Nanobody replacements against a DUF7041 domain-containing protein

The target is a DUF7041 domain-containing protein from Entelegynae.

Target sequence: MEEVSEVKIPAFTPSDPSMWFTMLESTFEIAVPKPITTFRTKYNHCFVSLPSETAMSVRDIIISPEKTDPYAQLKSEIISRCGENKTQELLVGEQHLDR

Starting nanobody (both chains are numbered sequentially): QVQLVESGGGLVQAGGSLRLSCAASGYTSSTLIYGWFRQAPGKEREGVAAMILHLDLPLYADSVKGRFTISRDKGKNTVYLQMDSLKPEDTATYYCAALTSIGGLKGYDQWGQGTQVTVSS

The two are predicted to dock like this:
């Protein structure tokens, strides 16, 4: 019987997915009654928090996740693909505000 | 754990259609994603479609987008793959899979035994 920890996951933040994963993983570390450490539990909590647009942007790895560490793959690809959008938004903001 | 049984495979001419069914039983409430995979002889198993249950969101590999439709009947715990405009390269054993909340470190942790689809020219 697997123990179940209760967590309150912050809403996904497309503008800063790396920070969201930091908050998510911190939530796992302080979960009650014990920290969440299994890859499956991390994957589940991450996955159920994704909005449809984000899930569609990483559809290839949702359909065919790697065998060894699907959480790490999902995290890396979300940060990369949403980070591209964040970088583009920041560049537009720099042009508007700084230049 | 959830148990999965595929049906509906068979022989069909190119351009034809087939509908695969995947009956899920057991601990079905643990399922987060149902997926369809296929494997042709001498090739690696590849994902073709997935249904993200909490979003009711279908996802498709580029090779089948527009030709295949994944759907489900929540009341019967059954997932379908409607395959239209079939091509000889779609010939494969098709597997239903589930990614569950209680699985181990791997992605899809529950698998059916597969159903053969053969598309003749």
């Amino acid at each position: 019987m697997e123990e179940v920890s209760e967590v309150k996951i912050p809403a996904f933040t497309p503008s800063d997915p790396s920070m969201w994963f930091t908050m998510l993983e911190s939530t796992f570390e302080i979960a009650v009654p014990k920290p969440i450490t299994t890859f499956r539990t991390k994957y589940n909590h991450c996955f159920v928090s994704l909005p449809s647009e984000t899930a569609m942007s990483v559809r290839d790895i949702i359909i065919s996740p790697e065998k060894t560490d699907p959480y790490a793959q999902l995290k890396s690809e979300i940060i990369s693909r949403c980070g591209e959008n964040k970088t583009q938004e920041l560049l537009v903001g720099e042009q508007h505000l700084d230049r | 754990q959830v148990q999965l049984v595929e049906s509906g495979g068979g022989l069909v001419q190119a351009g034809g259609s087939l509908r695969l069914s995947c009956a899920a039983s057991g601990y079905t409430s643990s399922t987060l994603i149902y997926g369809w995979f296929r494997q042709a002889p001498g090739k690696e198993r590849e994902g073709v479609a997935a249904m993200i249950l909490h979003l009711d969101l279908p996802l498709y590999a580029d090779s089948v987008k527009g030709r295949f439709t994944i759907s489900r009947d929540k009341g019967k715990n059954t997932v379908y793959l409607q395959m239209d405009s079939l091509k000889p390269e779609d010939t494969a054993t098709y597997y239903c899979a589930a990614l569950t909340s209680i699985g181990g470190l791997k992605g899809y942790d529950q698998w059916g035994q597969g159903t053969q689809v053969t598309v003749s020219s």

All structures and binding outcomes here are computational predictions, not experimental measurements.

1. Q: What happens when the binder takes L55V in CDR2 and Y108I in CDR3? A: The calculation disfavors this mutant relative to the starting design, which remains the incumbent. Originally L55 rests against target S52, while Y108 lies against target P65 and hydrogen-bonds to the backbone of target I62. Isoleucine has no hydroxyl to offer, but the mutant has no reliable pose in which to judge either replacement.

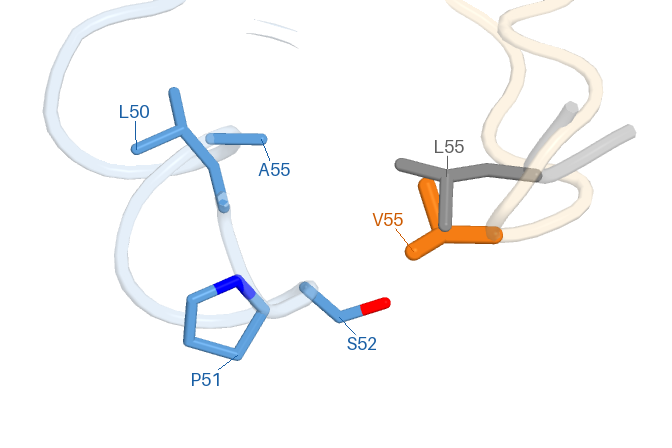
L55V beside target L50, P51, S52 and A55, with the old side chain gray, the new one orange and target residues blue. Here and below, any dashes link polar atoms that lie close in one sampled model; a bond that most other predictions lack is treated as absent in the text.

2. Q: And L55V alone? A: It too is disfavored, and is dropped. The pose is again uncertain, but this replacement is enough to do harm by itself. Valine is shorter and branches nearer the backbone, so it may not reach target S52 as leucine does.

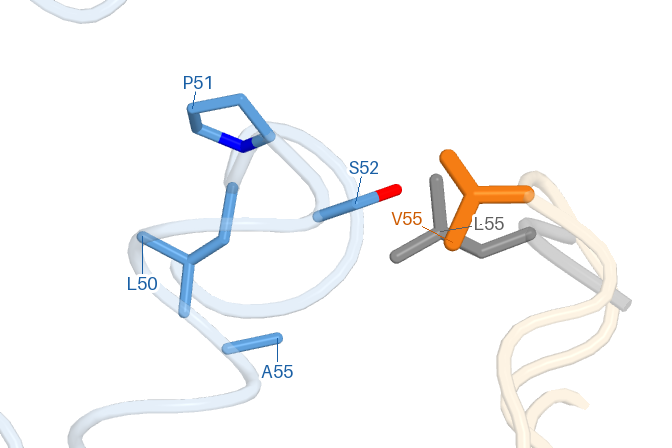
L55V with target L50, P51, S52 and A55.

3. Q: How does L57F in CDR2 fare? A: The calculation disfavors it, so leucine stays. L57 sits against target S52 and M56. Phenylalanine is also hydrophobic, but its flat ring may fit this helix surface less well; no dependable pose is available to check.

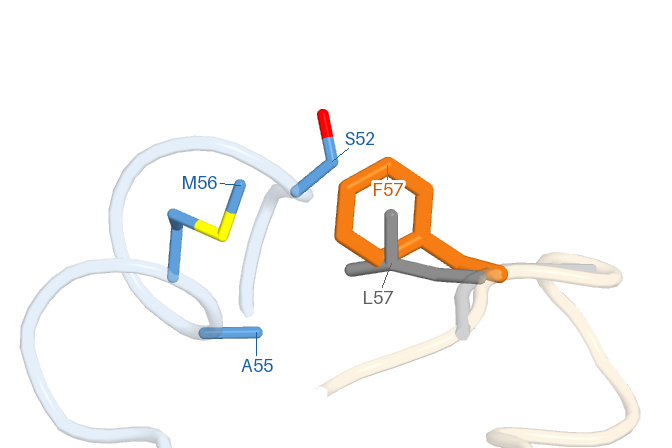
L57F near target S52, A55 and M56.

4. Q: What about G104N with G107D in CDR3? A: This pair is strongly disfavored and is discarded. In the incumbent, both glycines hydrogen-bond to target R40 through their backbones. The new side chains might disturb that loop shape, although the mutant cannot be placed with confidence and neither replacement can be singled out.

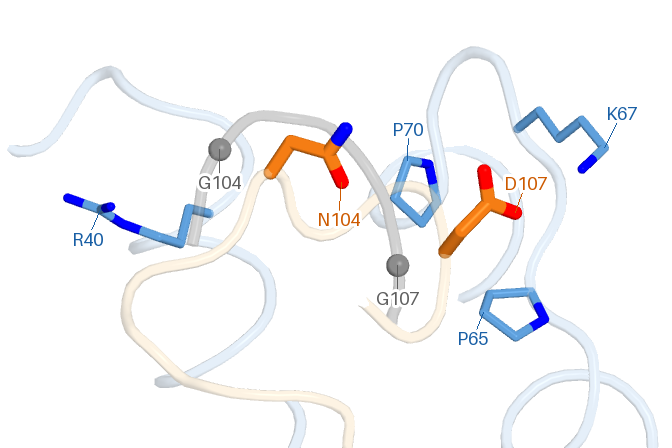
G104N and G107D with target R40, P65, K67 and P70.

5. Q: What do S101R and D109R do in CDR3? A: The calculation strongly disfavors them, and the incumbent stands. The backbone of S101 bonds to target N44, and D109 forms a salt bridge with target R40. Added positive charge near that arginine plausibly causes repulsion, though the mutant's pose is too uncertain to show it.

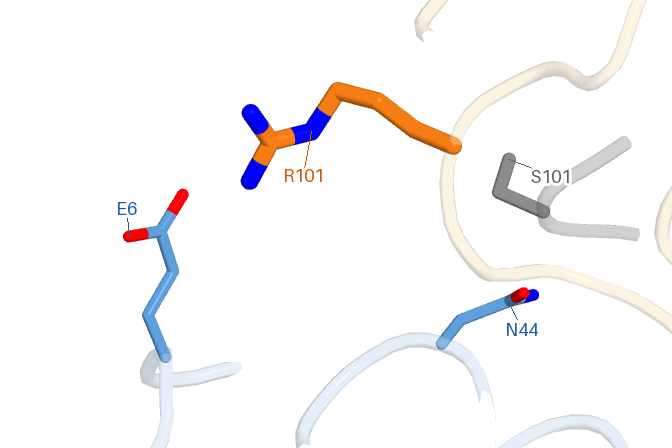
S101R with target E6 and N44.

6. Q: How is L32G in CDR1 received? A: It is disfavored and set aside. L32 only grazes target N44 and F47, and the mutant lacks a trustworthy pose, so the contacts explain little. Glycine may make the loop too flexible.

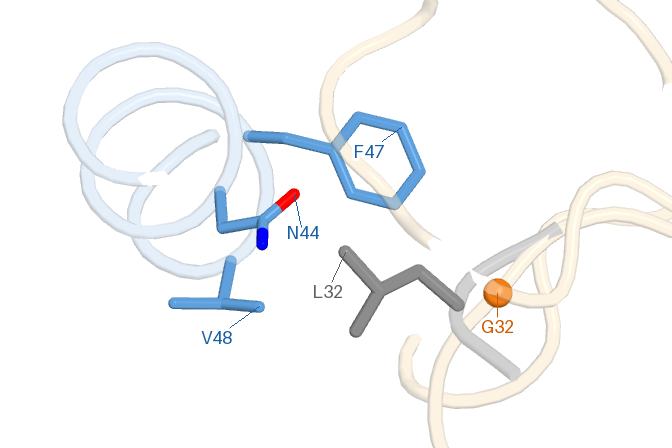
L32G beside target N44, F47 and V48.

7. Q: What follows from I33A at the next position? A: The calculation strongly favors this mutant, which becomes the incumbent. I33 presses on target F47, whereas alanine hardly reaches it. Binder L99 now meets F47 and binder H54 gains a hydrogen bond to the backbone of target L50, while the salt bridge from binder D109 to target R40 is lost. The smaller side chain probably lets the surrounding loops settle better around F47.

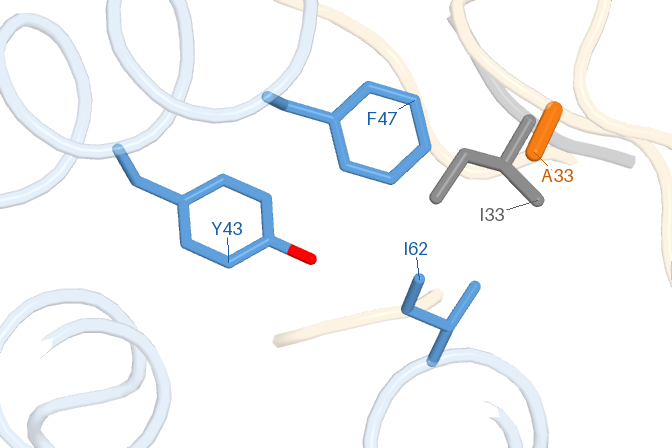
I33A with target Y43, F47 and I62.

8. Q: With A33 in place, how does L55Y fare? A: It is strongly disfavored, and leucine is kept. L55 now lies against target P51, and tyrosine leaves no convincing pose. Since valine also loses here, the site seems to prefer leucine's particular size and shape.

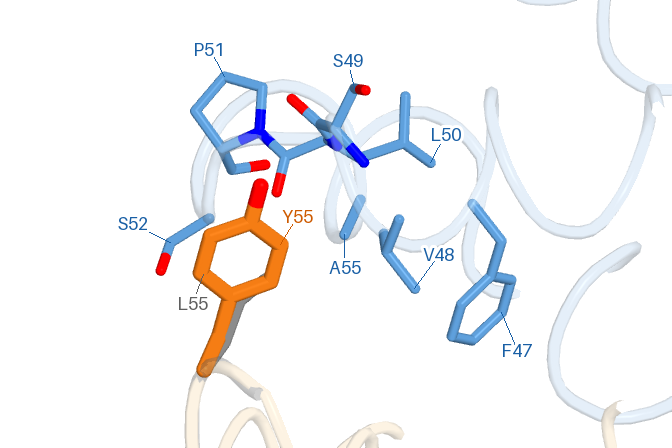
L55Y laid onto the earlier design's pose, with target L50, P51, S52 and their neighbors.

9. Q: What does L32T do? A: The calculation strongly disfavors it, leaving the incumbent unchanged. L32 now fits against target N44 and F47. The mutant's placement is unreliable, but threonine and glycine both remove hydrophobic bulk, which suggests that this bulk matters.

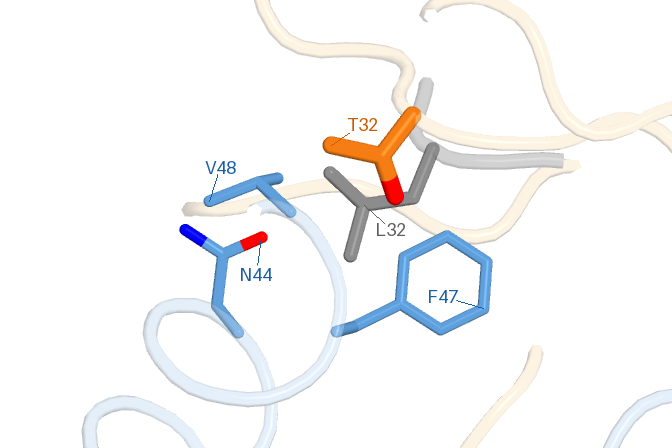
L32T beside target N44, F47 and V48.

10. Q: What about L59W in CDR2 with L99V in CDR3? A: The mutant is strongly disfavored and is not kept. Binder L59 nestles among target M56, R59, I62 and I63, and binder L99 covers target Y43 and F47. Tryptophan may crowd the first site and valine underfill the second; no reliable pose separates these possibilities.

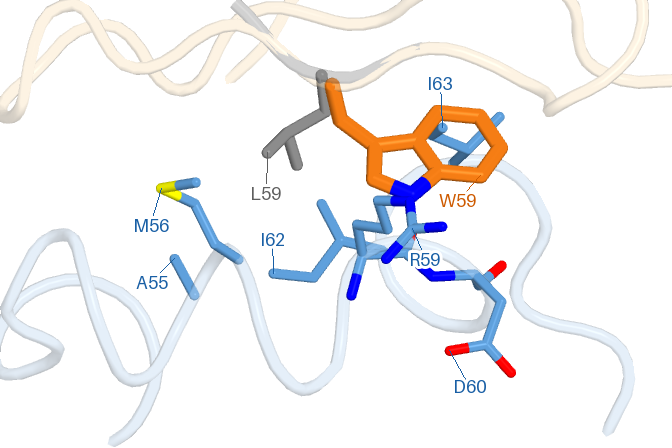
L59W laid onto the earlier design's pose, with target M56, R59, I62, I63 and their neighbors.

11. Q: And L59F with L99E? A: The calculation strongly disfavors these too, so both leucines remain. Again the pose is uncertain. A ring may be too bulky beside target M56 and I63, and glutamate would bring a charge against target Y43 and F47. Either could account for the result.

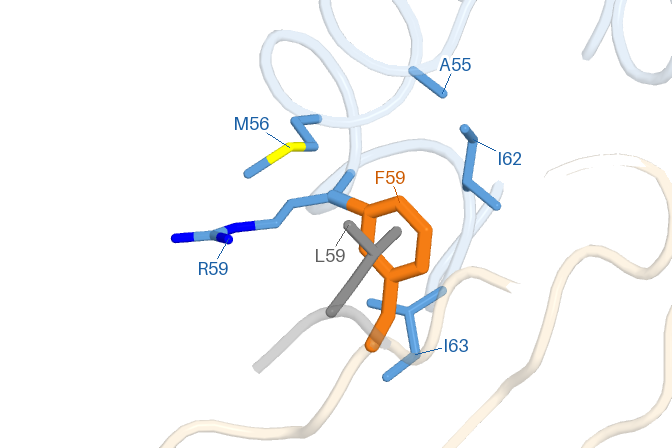
L59F among target A55, M56, R59, I62 and I63.

12. Q: What happens with K106E in CDR3? A: It is favored and joins A33 in the incumbent. The backbone of K106 bonds to target R40, while glutamate only brushes target R40, K67 and P70. No new salt bridge appears, so the likely benefit is broadly electrostatic: a negative charge replaces a positive one near basic target residues.

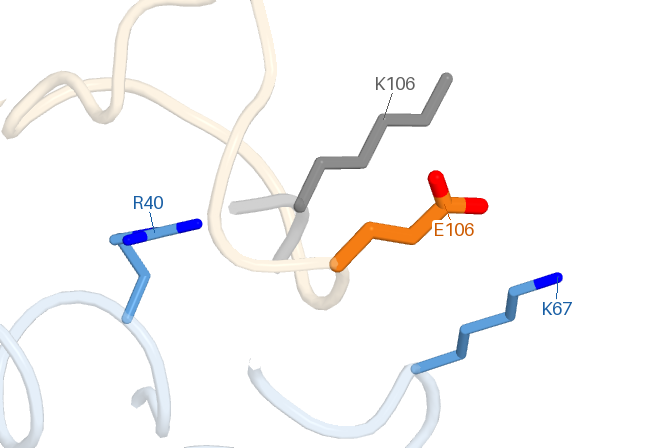
K106E with target R40 and K67.

13. Q: How do L99M and G107P fare together in CDR3? A: The calculation favors the pair, and both are carried forward. In the incumbent, L99 lies against target Y43 alone; methionine reaches target F47 as well. Proline keeps glycine's backbone bond to target R40 and adds contact with target F39, Y43, P65 and P70. Nearby, a backbone bond to R40 is lost at binder G104 and gained at binder T100, and binder L105 withdraws from F39. Better hydrophobic coverage and a stiffer loop may both help, but the credit cannot be divided.

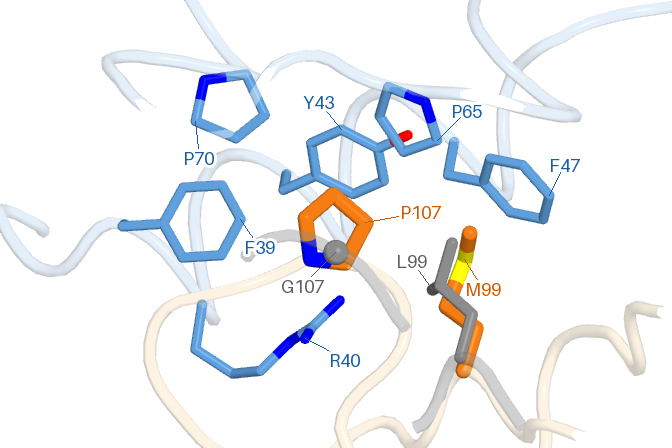
L99M and G107P with target F39, R40, Y43, F47, P65 and P70.

14. Q: What comes of L105D with D109N in CDR3? A: This mutant is favored and takes over as incumbent. Binder position 105 scarcely meets target F39 before or after. D109, which has regained its salt bridge to target R40, gives way to an asparagine that makes only faint contact. Elsewhere, binder L55 gains contact with target S52 and binder E106 with target K67, while binder H54 leaves target F47. These shifts do not clearly explain the gain, but the salt bridge appears dispensable.

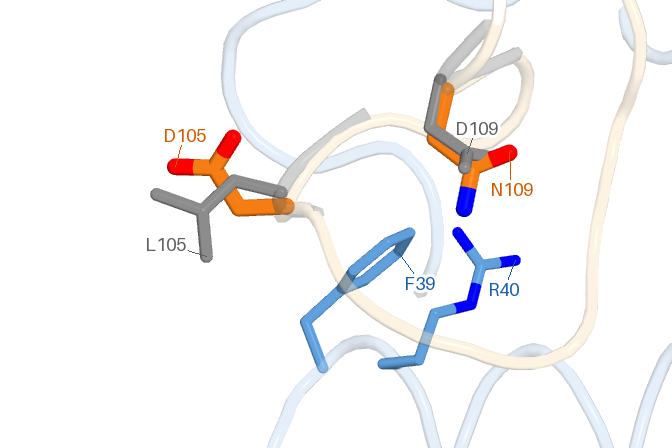
L105D and D109N with target F39 and R40.

15. Q: What does S101A do? A: The calculation is about neutral, so serine stays. Alanine retains the hydrogen bond to target N44, as expected for a bond made through the binder's backbone. Binder G103 gains a backbone bond to target R40 without evident benefit.

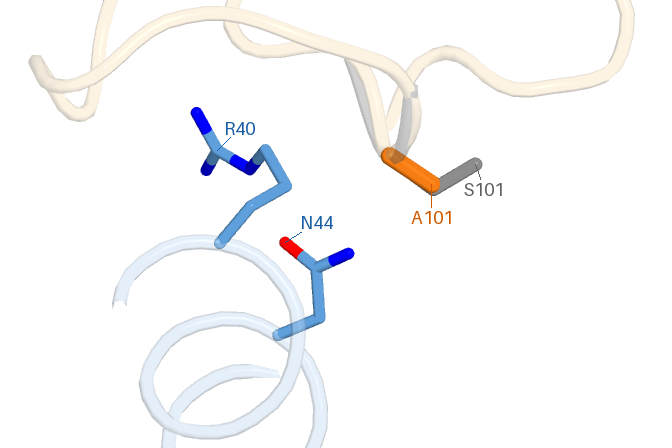
S101A beside target R40 and N44.

16. Q: What about T100E with P107D in CDR3? A: They are strongly disfavored and are discarded. Both positions lose their backbone bonds to target R40. Glutamate merely skims target R40 and N44, and aspartate stays against target Y43, P65 and P70 but loses target F39. Both mutants carrying D107 fare badly, which suggests that this largely nonpolar site is a poor place for charge, although neither isolates it.

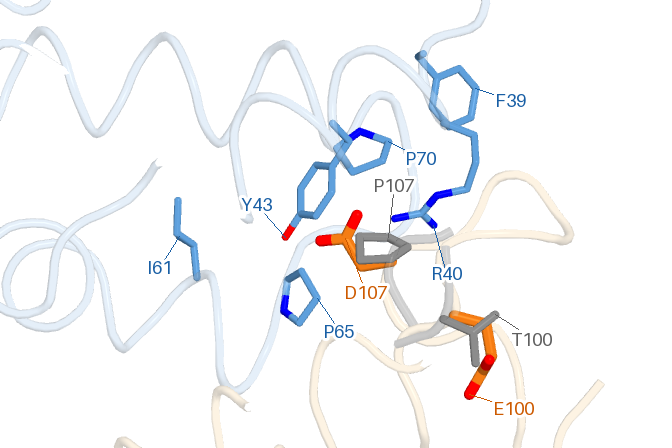
T100E and P107D with target F39, R40, Y43, P65 and P70.

17. Q: How do L55Y and L57F fare together on this incumbent? A: The calculation strongly disfavors them, and the leucines stay. Y55 keeps contact with target P51 and S52 and adds contact and a backbone-directed hydrogen bond at target L50. F57 meets target S52 and M56 as leucine does. However, binder H54 loses its hold on target V48, and binder I52 loses target I62. The rings seem to gain local contact by displacing the rest of CDR2.

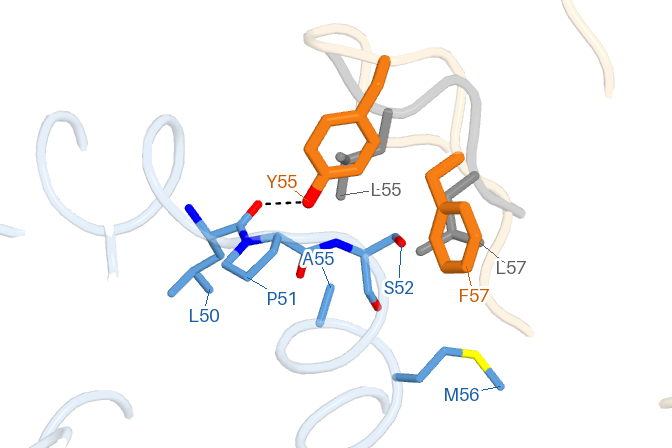
L55Y and L57F along target L50, P51, S52, A55 and M56.

18. Q: What follows from I52V in CDR2 with D105I in CDR3? A: The mutant is disfavored, and the incumbent holds. Binder I52 spans target F47 and I62, but valine reaches only F47. I105 settles against target F39 and P70, closer than aspartate does, while binder P107 loses F39. The new contact may come at proline's expense, and shortening I52 may add to the cost.

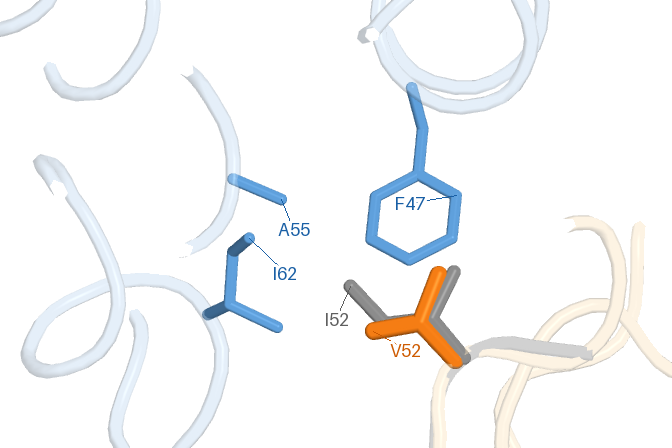
I52V with target F47, A55 and I62.

19. Q: What happens with A50M in CDR2 and G103Q in CDR3? A: The calculation disfavors the pair, so neither is kept. Binder A50 hardly meets target I63, whereas methionine lies against target F47, I62 and I63. Meanwhile binder I52 loses target I62, and binder H54 loses its bond to target L50. Position 103 stays at the fringe of target R40. Methionine may crowd its neighbors, though a cost from glutamine cannot be excluded.

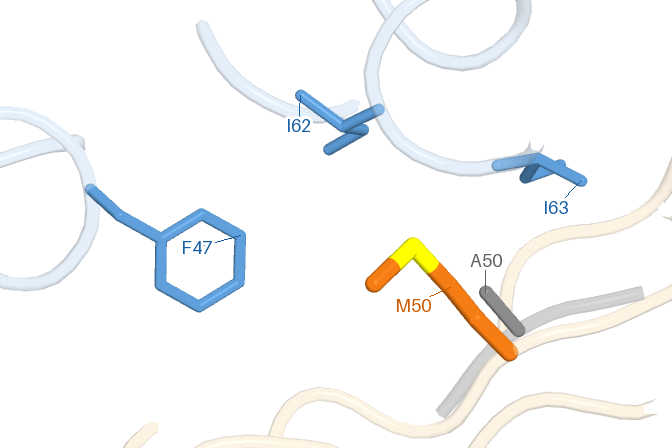
A50M with target F47, I62 and I63.

The best design overall is mutant 14, which carries I33A, L99M, L105D, K106E, G107P and D109N. The calculation strongly favors it over the start and models its interface with confidence.

Final sequence: QVQLVESGGGLVQAGGSLRLSCAASGYTSSTLAYGWFRQAPGKEREGVAAMILHLDLPLYADSVKGRFTISRDKGKNTVYLQMDSLKPEDTATYYCAAMTSIGGDEPYNQWGQGTQVTVSS

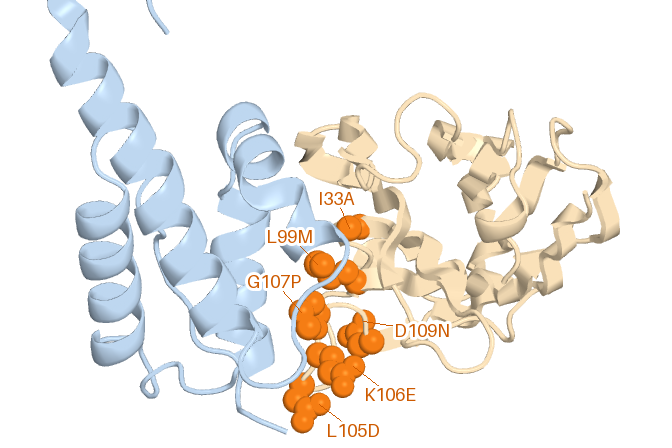
The final complex, with the target pale blue, the binder pale orange and side chains that differ from the start shown as orange spheres.

For this target, the predictions favor closely fitted hydrophobic side chains over added bulk. Around target Y43 and F47, they favor a small binder A33 flanked by L32, I52 and M99. Along the target surface from P51 to I63, they favor leucines at binder positions 55, 57 and 59. Binder H54 supplies hydrogen bonds to the backbone of target V48 and L50, and binder D62 pairs with target R59.

In CDR3, the favored design holds target R40 through the backbone of T100, E106 and P107, and target N44 through the backbone of position 101, where serine or alanine serves. Binder P107 fits among target F39, Y43, P65 and P70, with Y108 against target I62 and P65. Near target R40 and K67, glutamate is preferred to lysine at binder position 106.

The predictions argue against aromatic rings at binder positions 55 and 57 and against trimming L32 or L55. On the weaker evidence of paired replacements, they also discourage rings at binder position 59, acidic residues at 99 and 107, arginines at 101 and 109, and larger side chains that gain contact by dislodging their neighbors.